# A minibinder for Gametocyte-specific factor 1

Target, Gametocyte-specific factor 1 from Drosophilinae: MADLPYGICPYDKNHRVLLMRMPGHIVKCSKNYCGPPLAICKYNATHRVLPEEMDNHLETCADQIKFNSYKISESAKNFRKEPPSCLAKDNEPVKEH

Starting binder: SALSDLVDATWAEVQFNGMMISEKDADRITDMARENGYDEIADEFRRMLDEMSPSSALVIALEKIDDAENS

Modelled complex:
């Protein structure tokens, strides 16, 4: 790689951290955080946003796209429904089942 | 710790090499957590793998391990 990718810590915008080191940073940085509680993205727990911002985050989350891409490929082999790990009824007003 | 080092390394592999965790890696983490006396963390990690992406489950597990080691 010519350059290693950096991200911004969700707890302090002044912290630029290598993405591969972000979990260890967040584990320590969260302990000093005094702001409102952040919600954790189910596709990548280094993505932490205010709870009211989570729906907007999920619309553009690259890790959701990557994860769903894999699941779609796997489901095409098995014809399985989406995971039951979230309450999708509000986002999916489907009457079947 | 060896456990937190394993979880951190496994996250990097998952995050940058396909977003999936092998059963062998999941077993290694679970077994090592139990060997360190963190049975509850091991159980929660397995549940999280069913409820969220492995990338997310690994970070949450790392956080729980750190809390347990430094509390």
């Amino acid at each position: 790689m010519a350059d290693l990718p950096y991200g911004i810590c969700p707890y302090d915008k002044n912290h630029r951290v290598l993405l591969m080191r972000m979990p260890g940073h967040i584990v320590k940085c969260s302990k000093n955080y005094c702001g409102p509680p952040l919600a954790i993205c189910k596709y990548n727990a280094t993505h932490r946003v205010l709870p009211e911002e989570m729906d907007n985050h999920l619309e553009t989350c690259a890790d959701q796209i990557k994860f769903n891409s894999y699941k779609i490929s796997e489901s095409a082999k098995n014809f399985r429904k989406e995971p039951p790990s979230c309450l999708a009824k509000d986002n999916e007003p489907v009457k079947e089942h | 710790s060896a456990l937190s080092d394993l979880v951190d390394a496994t996250w990097a592999e998952v995050q940058f090499n396909g977003m999936m965790i092998s059963e062998k890696d999941a077993d290694r983490i679970t077994d090592m957590a139990r060997e360190n006396g963190y049975d509850e963390i091991a159980d929660e990690f397995r549940r999280m793998l069913d409820e969220m992406s492995p990338s997310s489950a690994l970070v949450i597990a790392l956080e729980k391990i750190d809390d347990a080691e430094n509390s």

All structures and binding effects here are computed predictions, and none has been measured.

## Helix 4 and the target loop around N44

With S55→K and S56→A in helix 4 of the binder, predicted affinity rises. S55 only grazes the target, whereas K55 lies against target N44, makes a backbone hydrogen bond with A45 and reaches a salt bridge with D63. Binder Q15 loses its hydrogen bond to that aspartate. A56 gives up the serine's bonds to the target backbone but stays against K42, N44 and A45. The new charge pair plausibly outweighs these losses, though the edits are not separated. Both enter the baseline, the best design so far.

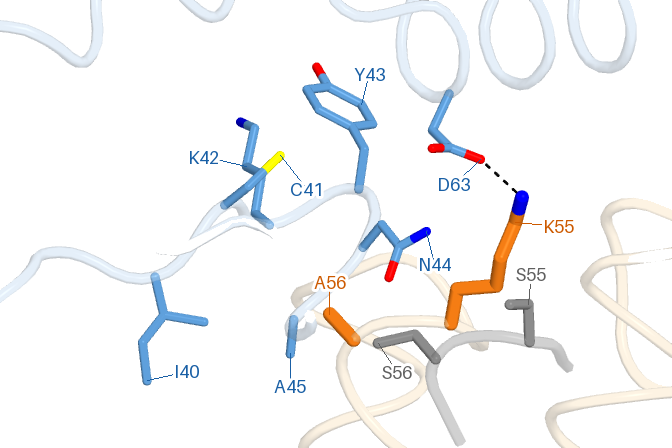
S55→K and S56→A beside target K42, N44, A45 and D63, with old side chains gray, new ones orange and target residues blue. Only one of the repeated predictions is pictured each time, with dashes for its possible hydrogen bonds; only those that persist from model to model count as bonds in the text.

## Helix 1 and the loop that follows

In this binder, D8→M, Q15→L and M20→E together boost predicted binding. In helix 1, M8 rests on target P23, which the aspartate hardly reached, and L15 trades a hydrogen bond to target N44 for packing against L19 and M20. In the loop, E20 keeps contact with target Y70 and adds a hydrogen bond to it. Binder W11 also gains hydrogen bonds to the backbone of target L19 and M20. Nonpolar side chains seem to suit this greasy patch, and all three edits are carried forward.

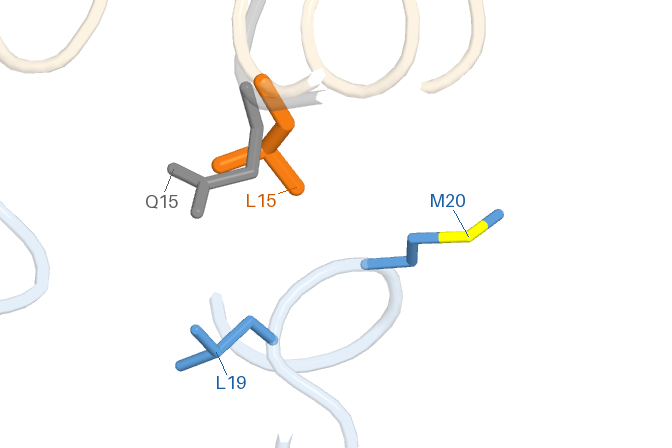
Q15→L beside target L19 and M20, with the old binder laid onto the new pose.

The computed binding call for F16→L with D66→E is essentially no change. Loop residue F16 only brushes target M20, and leucine makes no lasting contact. In helix 4, E66 still touches target V27 but loses the salt bridge with K31, suggesting that this bridge is dispensable. The baseline stays.

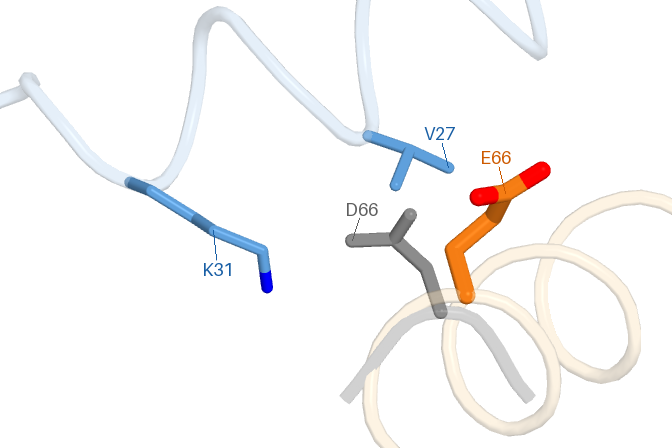
D66→E beside target V27 and K31.

## Helix 4 opposite target V27, K31 and R48

The G18→S, E63→A and D67→Q variant is predicted to bind much worse. No reliable pose emerges, so only the old contacts offer clues. Binder E63 lies on target V27 and pairs with R48, while D67 pairs with K31. Removing both charges may be costly opposite these basic residues. G18 has no steady contact, but replacing a glycine could strain its loop. The baseline is kept.

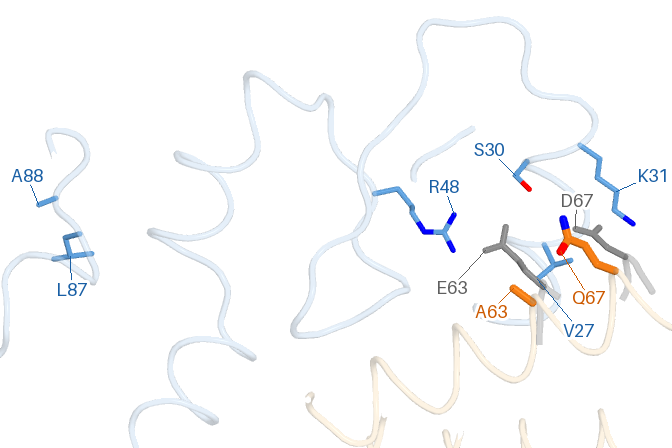
E63→A and D67→Q with target V27, S30, K31 and R48.

Versus the baseline, the M8→Q, F16→Y and E63→D variant is probably the weaker binder. The shorter acid at 63 retains both target V27 and R48, and Y16 remains peripheral. The visible losses are in helix 1, where polar Q8 leaves target P23 and W11 loses its bond to the backbone of target M20. These may explain the decline, and the edits are dropped.

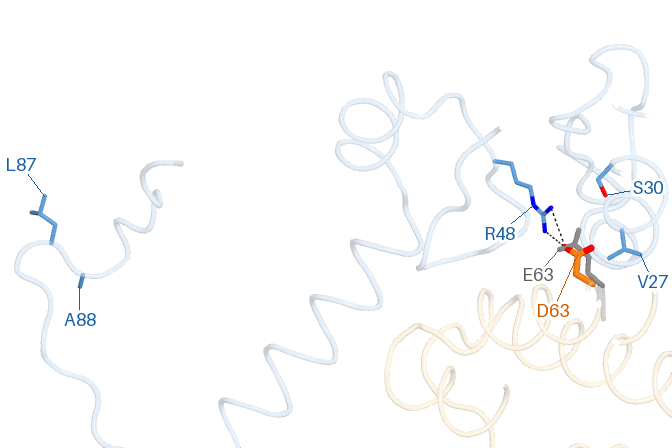
E63→D beside target V27, S30 and R48.

A56→R with E63→V is predicted to strongly disfavor complex formation, and the binder cannot be placed with confidence. A56 sits against target K42, where arginine could bring both crowding and charge repulsion. Valine at 63 cannot pair with target R48. Either could be responsible, and neither is kept.

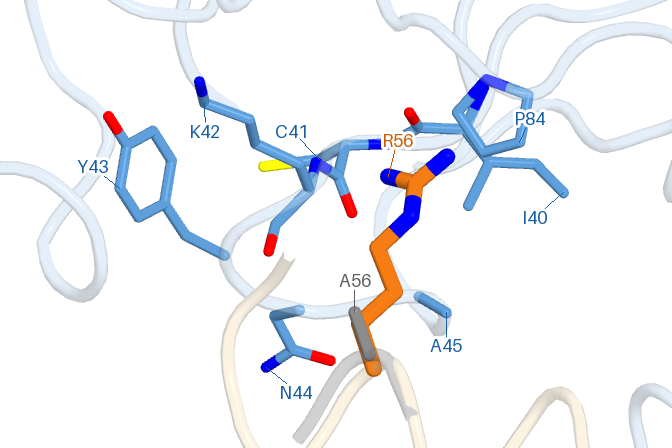
A56→R near target K42, N44 and A45, with the variant laid onto the earlier design's pose.

Putting L15→F, E20→Q and E63→R into the binder makes predicted affinity fall sharply, again without a dependable pose. Arginine puts a positive charge where glutamate paired with target R48, making repulsion a plausible cause. The variant also adds bulk against target L19 and M20 and neutralizes the binder's partner for Y70, so the cause stays uncertain. The baseline stands.

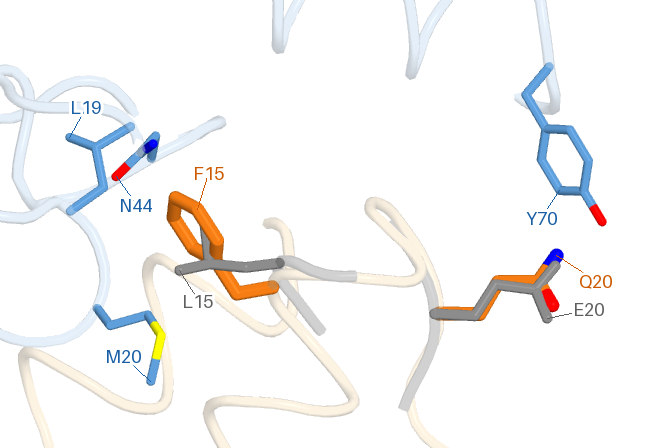
L15→F and E20→Q near target L19, M20 and Y70, with the variant laid onto the earlier design's pose.

## Around the target's L19, M20 and P23

In this binder, L15→F with K64→E greatly reduces predicted binding. F15 keeps target L19 and M20 and adds P5, but binder M8 leaves P23 and W11 loses its bond to the L19 backbone. The larger ring may nudge helix 1 out of place. Position 64 in helix 4 has no steady target contact either way, though its charge reversal could act indirectly. Both edits are discarded.

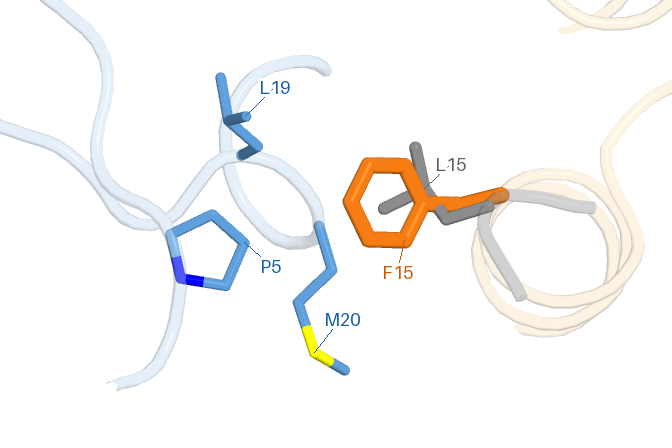
L15→F beside target P5, L19 and M20.

The computed call for M8→E, W11→Y and K55→N is a large loss. E8 no longer rests on target P23. Y11 still touches target M20 and P23 and bonds to N44, but gives up T46 and both of tryptophan's backbone hydrogen bonds. N55 keeps target N44 while losing the A45 bond and the D63 salt bridge. Several anchors appear to weaken at once, and the baseline is unchanged.

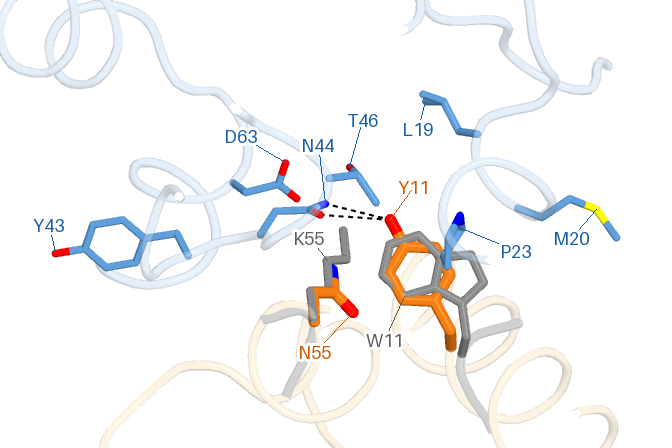
W11→Y and K55→N among target L19, M20, P23, N44, T46 and D63.

The F16→H and N70→S variant is expected to bind the target better. H16 has no steady contact where phenylalanine skimmed target M20, and S70, at the end of helix 4, only just reaches target K31. These contacts do not explain the gain. Both edits join the baseline.

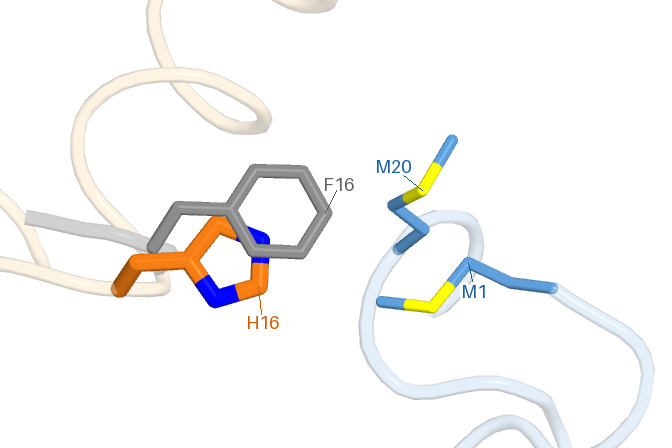
F16→H with target M1 and M20.

Versus this baseline, the M8→L and W11→Y variant is probably a far weaker binder. L8 only grazes target P23. Y11 again bonds to target N44, but loses the backbone bonds to L19 and M20 and the packing on M20 and T46. Binder K55 also loses its bond to target A45. Tyrosine seems unable to reproduce the fit of the larger indole, although the leucine may share the cost. Neither edit is retained.

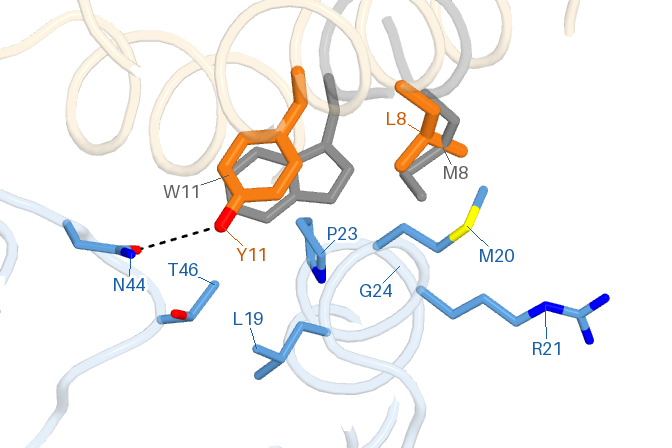
M8→L and W11→Y among target L19, M20, P23, N44 and T46.

Together, W11→F, I60→L and E63→Y are predicted to strongly disfavor the complex. F11 covers target M20 and P23 but has no side-chain donor for backbone hydrogen bonds. In helix 4, L60 adds target I40 to its A45 contact, while Y63 stays on V27 and exchanges the R48 salt bridge for a hydrogen bond to S30. Binder M8 also leaves target P23, and K55 loses its bond to A45. The new contacts apparently cannot compensate, so the baseline stays.

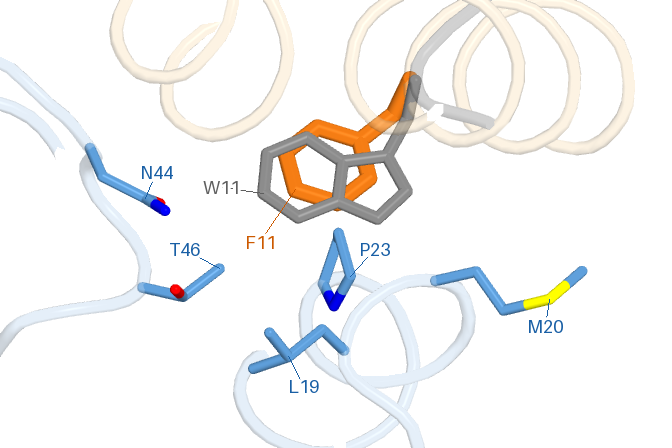
W11→F among target L19, M20, P23, N44 and T46.

## Facing the target helix from D63 to Y70

With M8→W, K55→H and D67→E in the binder, predicted affinity falls steeply and no trustworthy pose is found. Histidine is shorter than lysine and mostly uncharged, so it probably cannot sustain the bridge to target D63. Tryptophan may crowd target P23, while binder D67 has only a marginal contact with K31 to lose. The edits are set aside.

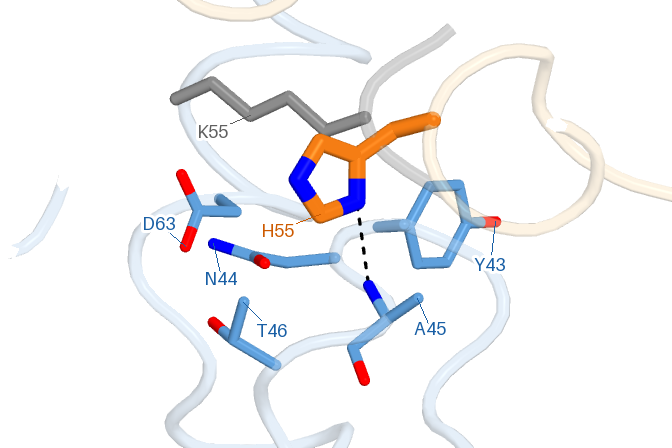
K55→H with target N44, A45 and D63.

In this binder, M19→E with R46→K reduces predicted binding. Loop residue M19 spans target K66, F67 and Y70. Glutamate keeps the first two and bonds to the F67 backbone, but loses Y70. Position 46 in helix 3 makes no steady target contact before or after. A flexible nonpolar chain likely suits this aromatic surface better than a charge, and the baseline is retained.

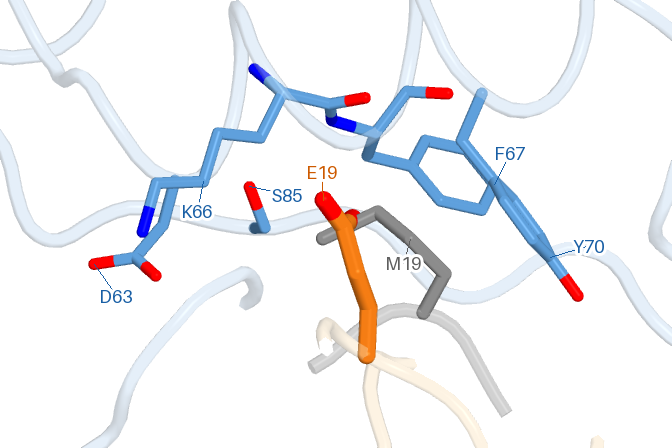
M19→E beside target K66, F67 and Y70, with the old binder laid onto the new pose.

The computed call for K55→N with S70→P is a large loss. N55 again keeps target N44 but loses A45 and D63. Proline, which can disrupt a helix, removes a faint contact with target K31. Across the interface, binder W11 loses both backbone bonds and M8 leaves target P23. Lysine 55 may help hold the whole pose, though proline's share is unresolved. Neither edit is kept.

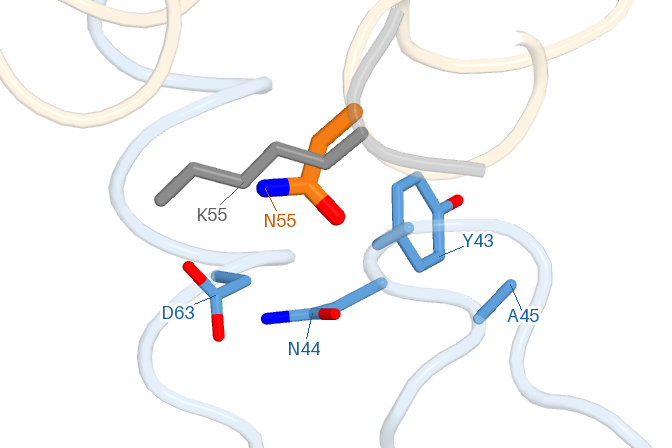
K55→N beside target N44, A45 and D63.

The M19→V, M52→L and D66→L variant is predicted to bind worse. V19 touches target K66 and Y70 but misses F67. Loop residue L52 preserves the contact with target K42, and L66 keeps V27 without the K31 bridge. Binder W11 also loses its bond to the target M20 backbone. Since the bridge was lost earlier at no apparent net cost, valine's short reach is a reasonable suspect. The baseline stays.

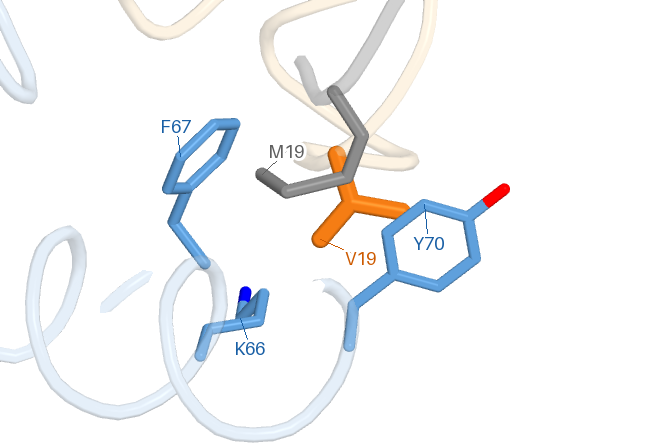
M19→V beside target K66, F67 and Y70.

## What this target wants

The best design carries D8→M, Q15→L, F16→H, M20→E, S55→K, S56→A and N70→S. It has a confidently modelled interface and is predicted to bind far better than the starting binder.

Final binder: SALSDLVMATWAEVLHNGMEISEKDADRITDMARENGYDEIADEFRRMLDEMSPKAALVIALEKIDDAESS

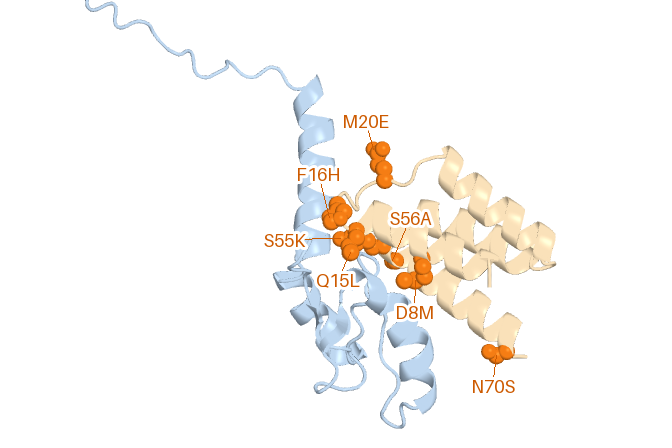
The whole final complex, with the target pale blue, the binder pale orange and side chains that differ from the start as orange spheres.

The predictions favor covering the target's L19, M20 and P23 with methionine at binder position 8, leucine at 15 and tryptophan at 11, which combines packing with backbone hydrogen bonds. In the following loop, they favor methionine at 19 across target K66, F67 and Y70, and glutamate at 20 bonded to Y70.

Along helix 4, the favored residues are lysine at 55 for target D63, a small side chain at 56 beside K42, and glutamate at 63 for V27 and R48. Binder S53 bonds to the target loop's backbone, and V59 and L62 rest on target P23, but these positions are never varied. Binder position 16 and the bridge from D66 to target K31 appear more forgiving.

The models argue against smaller rings at 11, phenylalanine at 15, shortening or charging 19, replacing lysine 55, arginine at 56 and removing the acid at 63. Every variant combines edits, so these preferences are inferences, best supported at 11, 55 and 63, where several different replacements accompany weaker predicted binding.